The surface that this antibody Fv covered on its target, a bacterial PEGA domain-containing protein, centred on a loop rich in arginine and lysine, flanked by strands, a short helix and a proline-rich tail. All binding judgements here rested on scoring the interfaces of predicted structures, with nothing measured.

Target sequence: MSLRPQRFARRALVASLLAFAAACTHGAGRAAVSLRLVRKRGAPRDAGVWIDEEYIGPLSYVAARGVRLPVGKHRITVRKAGYFPWDRMVEADREPIVLDVTLDPIPD

Starting Fv: VH: EVKLEESGGGLVQPGGSMKLSCAASGFFFDVNLMDWVRQSPEKGLEWVAEIKSKRDGSATNYAESVKGRFTISRDDSRSVVYLQMNNLKPEDTGIYYCTGARLDYWGQGTTLTVSS VL: DIVLTQSPASLAVSLGQRATISCRASESLLEKRRNWLNWFQQKAGQPPKFLIYAATNLDSGVPARFSGSGSGTDFSLIIHPVEEDDTAVYFCQQDKSLPLTFGGGTKLEIK

In silico complex, binder last:
Amino acid sequence: MSLRPQRFARRALVASLLAFAAACTHGAGRAAVSLRLVRKRGAPRDAGVWIDEEYIGPLSYVAARGVRLPVGKHRITVRKAGYFPWDRMVEADREPIVLDVTLDPIPD
Amino acid sequence: EVKLEESGGGLVQPGGSMKLSCAASGFFFDVNLMDWVRQSPEKGLEWVAEIKSKRDGSATNYAESVKGRFTISRDDSRSVVYLQMNNLKPEDTGIYYCTGARLDYWGQGTTLTVSS
Amino acid sequence: DIVLTQSPASLAVSLGQRATISCRASESLLEKRRNWLNWFQQKAGQPPKFLIYAATNLDSGVPARFSGSGSGTDFSLIIHPVEEDDTAVYFCQQDKSLPLTFGGGTKLEIK
Repeated sequence: MSLRPQRFARRALVASLLAFAAACTHGAGRAAVSLRLVRKRGAPRDAGVWIDEEYIGPLSYVAARGVRLPVGKHRITVRKAGYFPWDRMVEADREPIVLDVTLDPIPD
Repeated sequence: EVKLEESGGGLVQPGGSMKLSCAASGFFFDVNLMDWVRQSPEKGLEWVAEIKSKRDGSATNYAESVKGRFTISRDDSRSVVYLQMNNLKPEDTGIYYCTGARLDYWGQGTTLTVSS
Repeated sequence: DIVLTQSPASLAVSLGQRATISCRASESLLEKRRNWLNWFQQKAGQPPKFLIYAATNLDSGVPARFSGSGSGTDFSLIIHPVEEDDTAVYFCQQDKSLPLTFGGGTKLEIK
């Protein structure tokens, strides 16, 4: 799969995201939970996504692939210069998590 | 890799019907808005229809030129979006693109020709 | 419906030079501090590809020689320096309101 994120960071982050998700899952129902981010109207395609302060990748890429989260609390942050940060705390337990991502521009 | 694959185009007489399909993979189809966009030499790129995800209410919207004649639908279990086109007119001729996550992802297009 | 008028319909530009493509909207595309104007690139035999969103923001992987400017009703796509790979038709597109509408396109050729 070819991703159109940032240069080296994108490839490393894609591998990190996949490694993170793969390392936390061993099959359906194990101690990992599906996280899906849904990019809503106006959310920048290239906004950065962080989970627990680790950069995962651009929003469009993360939204397409999803993330497997280990059971427990996680902080999801989506940021783009010129927009207020989008920040959420989630509890990964057993149920899949779907979050709608909207970013609001900062006033001039 | 995101893939959208349209099918079902061809030659049809005015007043006829045709159903287009678009098979999607590589993204979460069931939570994303899907659209049809067509392209012709005379009118250029023209948005045709949208269908929202089930979690957003499954609402549909249509371009005025196709309202009442075209129906967009989706099958989330098969990750397919459809466009049923009835009472076709010569001005419906063009390449029909399926798009996902609004206009983020595009298929290769399938050609519809409405001609007597 | 929001009408987008592009100019010129076509242009030929020498390698390394500047190409400027204009898009004018029939009403302001500025809403809540954002211009709802995108640019797409379409190469022969391919579907359109996202290039710029919100008038000025390059999509991931788009070369820095592309830039967008403008606000409200008047927008420009600038390619500098122009390279052979830039041969394509360029479209502006608005997603402020339905129906989504596109400009008529501008064909860029490299001399």

Numbering runs sequentially along each chain, and residues not marked heavy or light belong to the target. The starting Fv was the first template, meaning the best design so far, from which each mutant was made.

The first mutant combined heavy R55→T + light R34→Q + light N57→R + light D95→P, and predicted binding went sharply downward. In the template, heavy R55 had formed a salt bridge with D100, light R34 had hydrogen-bonded to the backbone of G42 and L103, and light D95 had made a backbone hydrogen bond to R41. The mutant could not be placed reliably on the target, so the damage could not be traced.

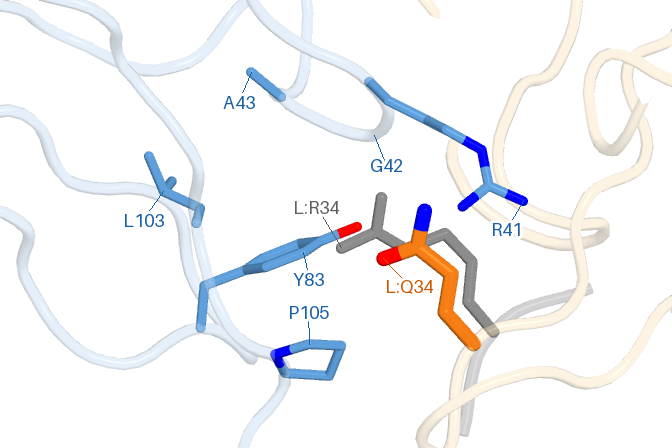
Light R34→Q is shown near target G42 and L103, with the old side chain gray, the new one orange and target residues blue. Throughout, dashed lines are the polar contacts of just the one model drawn; the text follows the consensus of the predictions, so the two can differ.

For heavy R55→G + heavy Y105→V, the prediction was greatly reduced binding. Again no dependable complex emerged. Heavy Y105 had only grazed the helix, so losing the arginine's pairing with D100 and its contact with V98 seemed the likelier cause, though neither change was tested alone.

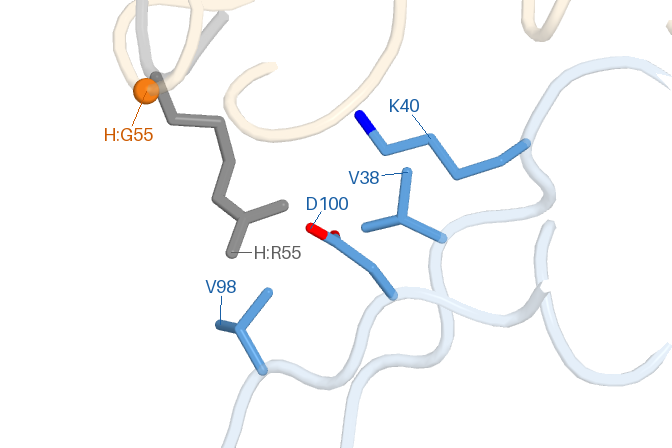
Heavy R55→G is shown with target K40, V98 and D100.

The expected effect of light E31→L + light Y53→R was far weaker binding. The changes removed a salt-bridge partner of R41 and a ring that had rested on P44 and hydrogen-bonded to D46. The mutant's placement was uncertain, but making the light chain more positive beside a basic loop plausibly invited repulsion.

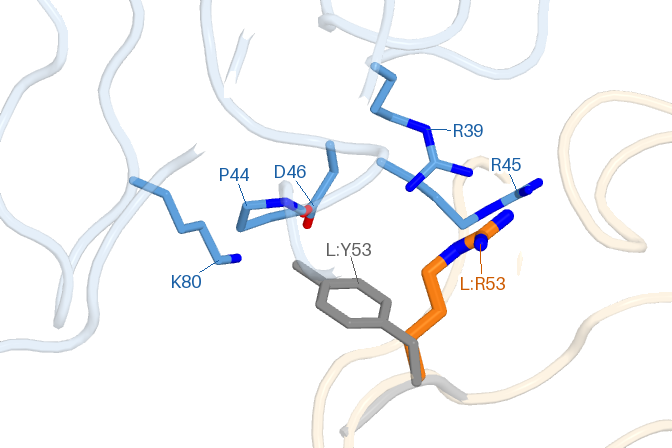
Light Y53→R is laid onto the earlier design's pose, near target P44, R45 and D46.

Heavy R55→M + heavy D56→Y + light R34→N + light S60→P left the modelled Fv binding much less tightly. Neither new heavy-chain residue could reproduce the salt bridges to D100 and K40, and asparagine lacked the reach of light R34. With no trustworthy arrangement to inspect, these remained only candidate causes.

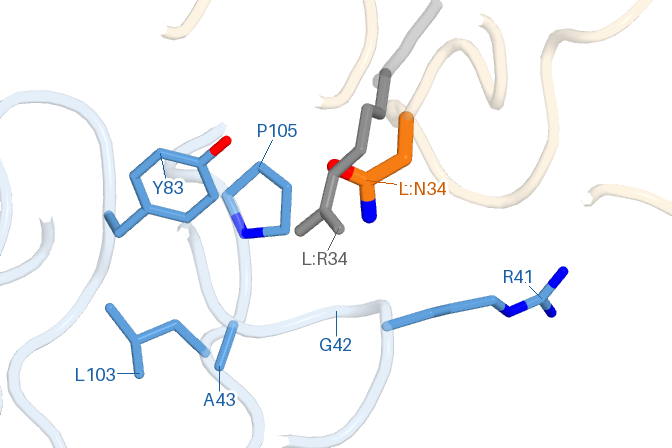
Light R34→N is shown with target G42, L103 and P105.

When heavy R102→Y + light Y53→Q was examined, computed binding was enhanced, and this mutant became the template. Heavy R102 had found no steady partner, whereas tyrosine lay against K40 and R41, presumably suiting them better for being uncharged. Light Q53 exchanged the hydrogen bond to D46 for bonds to the backbone of A43 and R45. Elsewhere, heavy A101 gained a backbone bond to R39, while light E31 lost its bridge to R41 and light R34 its bond to G42. Neither change could be credited alone.

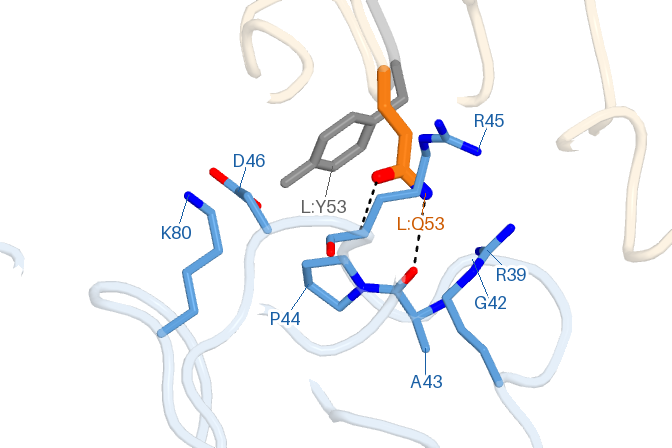
Light Y53→Q is shown with target A43, P44, R45 and D46.

With light K32→N + light R34→Q + light Q53→Y + light L100→I, the predicted direction of binding was downward. The restored tyrosine regained D46 but gave up the loop's backbone, and light Q34 lost the bond to L103, merely brushing its neighbours. The other changes altered no contacts, which pointed to the lost backbone bonds.

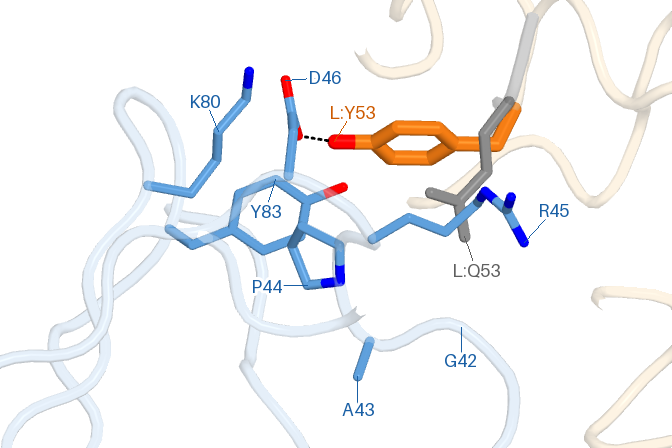
Light Q53→Y is shown with target A43, P44, R45 and D46.

Heavy A101→G + light L100→I was predicted to enhance binding, and both changes were carried forward. Glycine kept the backbone bond to R39, and light position 100 still had no steady target contact. Heavy Y105 settled against A64, while heavy D104 lay less snugly against R45. A small adjustment of the heavy CDR3 loop was possible, but the contacts did not clearly explain the gain.

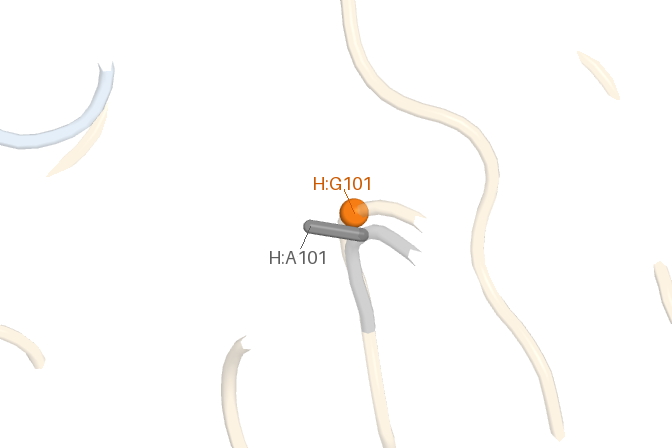
Heavy A101→G is shown, with no target residue near enough to draw.

The modelled effect of heavy D56→Q + heavy Y102→W was weaker binding. Neutral glutamine gave up the salt bridge to K40. Tryptophan still covered K40 and R41, but lacked the backbone bond to R39 that heavy Y102 made in the current template. Either loss could have mattered.

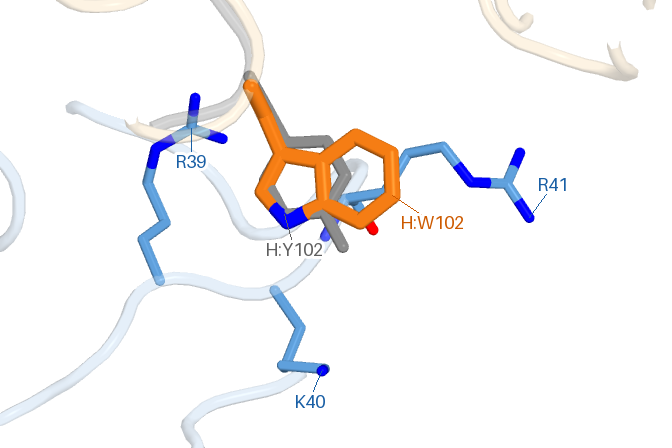
Heavy Y102→W is shown with target R39, K40 and R41.

By prediction, light R34→Y + light S60→A left the Fv less tightly bound. Tyrosine kept the template's bond to the G42 backbone and leaned on Y83, but did not bond to L103. Alanine lost the serine's contact with P58. The added aromatic surface apparently did not repay these losses.

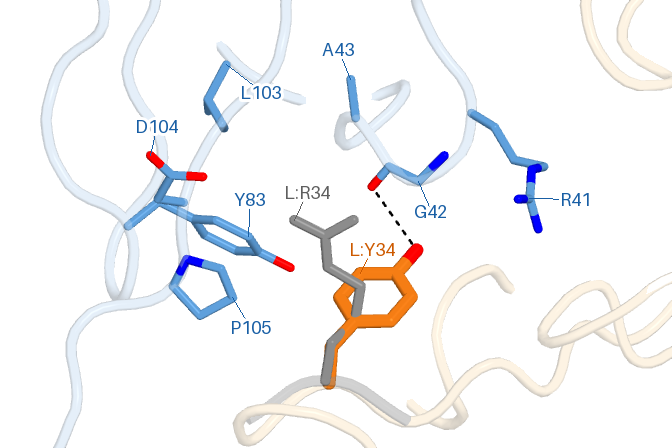
Light R34→Y is shown with target G42, Y83, L103 and P105.

Next came light Q53→Y + light N57→S + light D95→E + light I100→L, which diminished computed binding. Tyrosine again traded the backbone bonds to A43 and R45 for a bond to D46, the shorter serine no longer reached K80, and heavy Y105 left A64. Light E95 added contact with R41, seemingly too little to compensate.

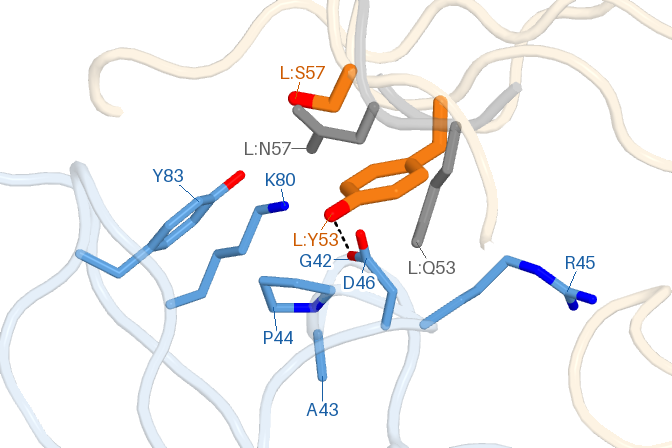
Light Q53→Y and light N57→S are shown with target P44, D46 and K80.

For light K32→H + light A54→V, predicted binding moved in neither direction, and the template was retained. Histidine, like the lysine before it, only skimmed P105, and valine came just within reach of G42 and Y83. Both positions appeared too peripheral for these changes to matter much.

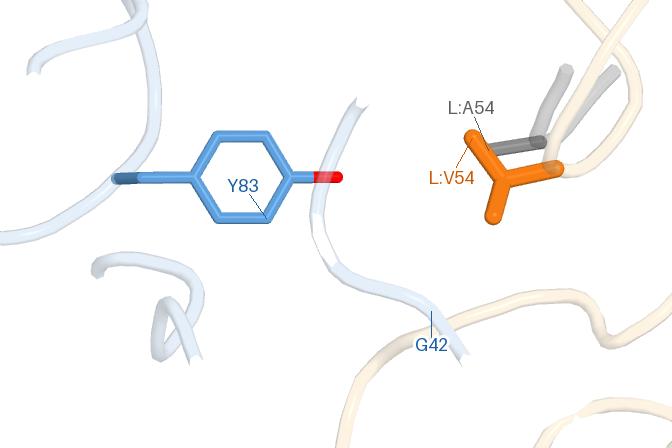
Light A54→V is shown with target G42 and Y83.

The prediction for heavy K52→Q + heavy G101→A + heavy Y102→D + light R33→G was a large reduction in binding. Aspartate did form a salt bridge with R41, but the tyrosine's contact with K40 vanished, as did the backbone bonds from heavy positions 101 and 102 to R39. Light G33 had no side chain to lay across P105 and P107, and light D95 lost its bond to R41. A complementary charge was evidently not enough to offset all this.

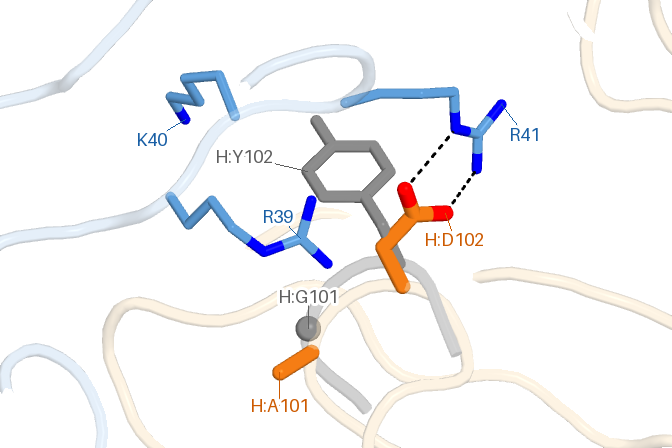
Heavy Y102→D and heavy G101→A are shown with target R39, K40 and R41.

Heavy Y102→I + light R33→S + light D59→E + light K96→P was expected to make binding far weaker. Isoleucine touched K40 and R41 without the backbone bond to R39, serine scarcely reached the tail prolines, and light Q53 lost its bond to A43. Light E59 preserved the bridge to R45, while proline lost a marginal contact with R41 and may have constrained its own loop.

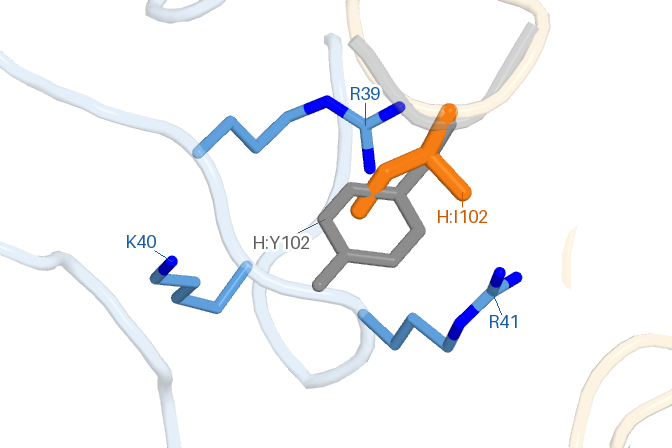
Heavy Y102→I is shown with target R39, K40 and R41.

In the model, heavy Y102→F + light R33→Q left the Fv binding less tightly. Glutamine maintained contact with P105 and P107, and phenylalanine with K40 and R41, but the backbone bond to R39 was again missing. Why removing a hydroxyl should disturb a backbone bond was unclear, and the light-chain change may also have contributed.

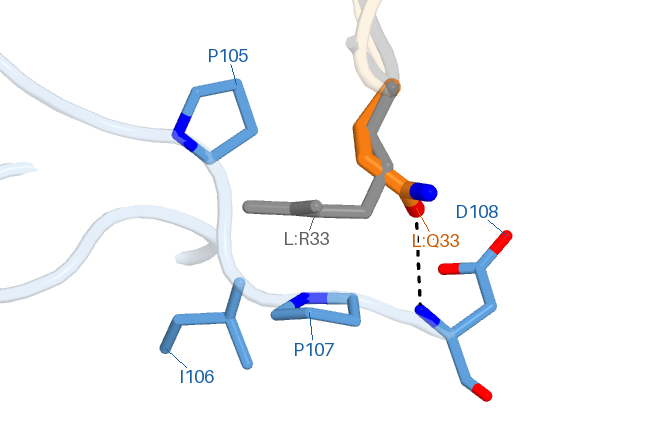
Light R33→Q is shown with target P105, I106, P107 and D108.

Heavy Y102→H + light R34→Q + light T56→S + light D95→E was then examined; it enhanced predicted binding and became the template. Histidine kept the backbone bond to R39, fitted along R39 to R41 and added a hydrogen bond to the R41 backbone. Light Q34 gave up L103 but bonded to Y83 and the G42 backbone. Light E95 lay against R41, light K96 gained a backbone bond to it, and light S56 made no steady contact. Since light Q34 and light E95 had each appeared in poorer mutants, histidine was a plausible source of the gain, although it was never isolated.

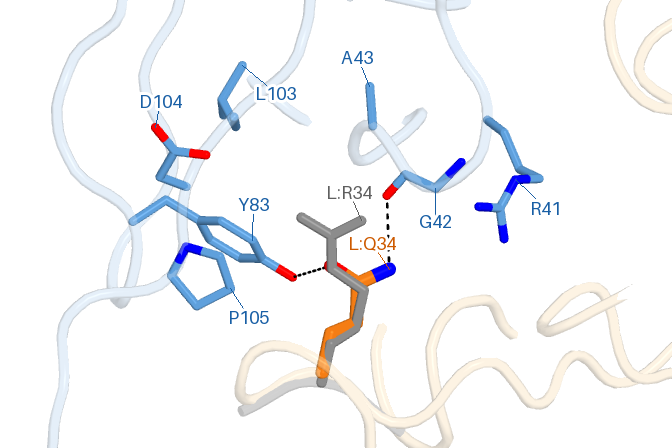
Light R34→Q is shown with target G42, Y83 and L103.

With heavy D56→Q + light Q34→L, computed binding turned downward. The salt bridge to K40 was lost again, and leucine, though seated against G42, Y83 and P105, could not replace the glutamine's hydrogen bonds.

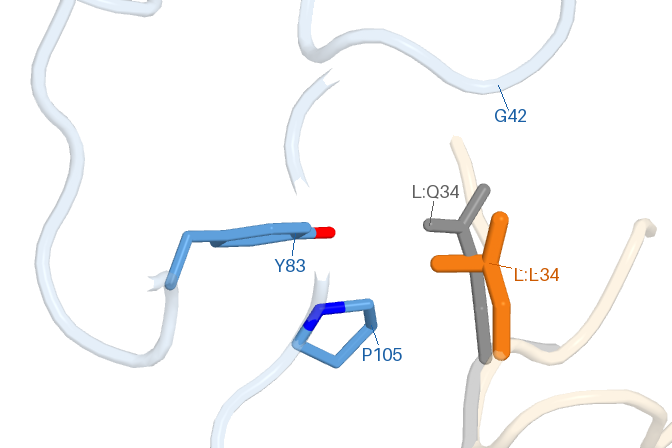
Light Q34→L is shown with target G42, Y83 and P105.

The best design was therefore the fifteenth mutant, whose interface was confidently modelled and whose predicted binding far exceeded that of the start. In all, it carried heavy A101→G + heavy R102→H + light R34→Q + light Y53→Q + light T56→S + light D95→E + light L100→I.

Final Fv: VH: EVKLEESGGGLVQPGGSMKLSCAASGFFFDVNLMDWVRQSPEKGLEWVAEIKSKRDGSATNYAESVKGRFTISRDDSRSVVYLQMNNLKPEDTGIYYCTGGHLDYWGQGTTLTVSS VL: DIVLTQSPASLAVSLGQRATISCRASESLLEKRQNWLNWFQQKAGQPPKFLIQAASNLDSGVPARFSGSGSGTDFSLIIHPVEEDDTAVYFCQQEKSLPITFGGGTKLEIK

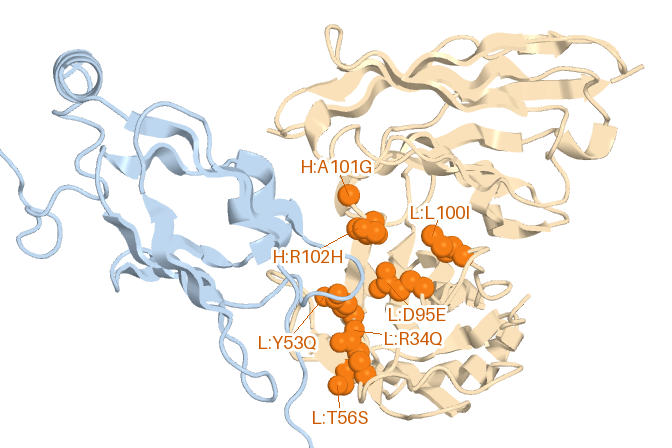
The final complex is shown with the target pale blue, the binder pale orange and side chains that differ from the start as orange spheres.

Although changes were always tested in groups, the predictions overall favored a binder that hydrogen-bonded to the target's backbone from R39 to R45. They preferred a compact polar ring at heavy 102, with glycine before it, and glutamine at light 53 and light 34. Around this core, the favored design met basic residues with acids: heavy D30 with R36, heavy D56 with K40, heavy D104 with R39 and R45, and light D59 with R45. Heavy R55 paired with D100, and light E95 lay against R41. Aromatic rings at heavy 27, 28 and 105 covered the helix, those at light 36 and 50 lined the loop, and a long side chain at light 33 spanned the tail prolines. The predictions disfavored mutants that removed the charges at heavy 55 or 56, shortened light 33, put tyrosine or leucine at light 34, restored tyrosine at light 53, or gave up the backbone bond between heavy 102 and R39, even in exchange for a new salt bridge.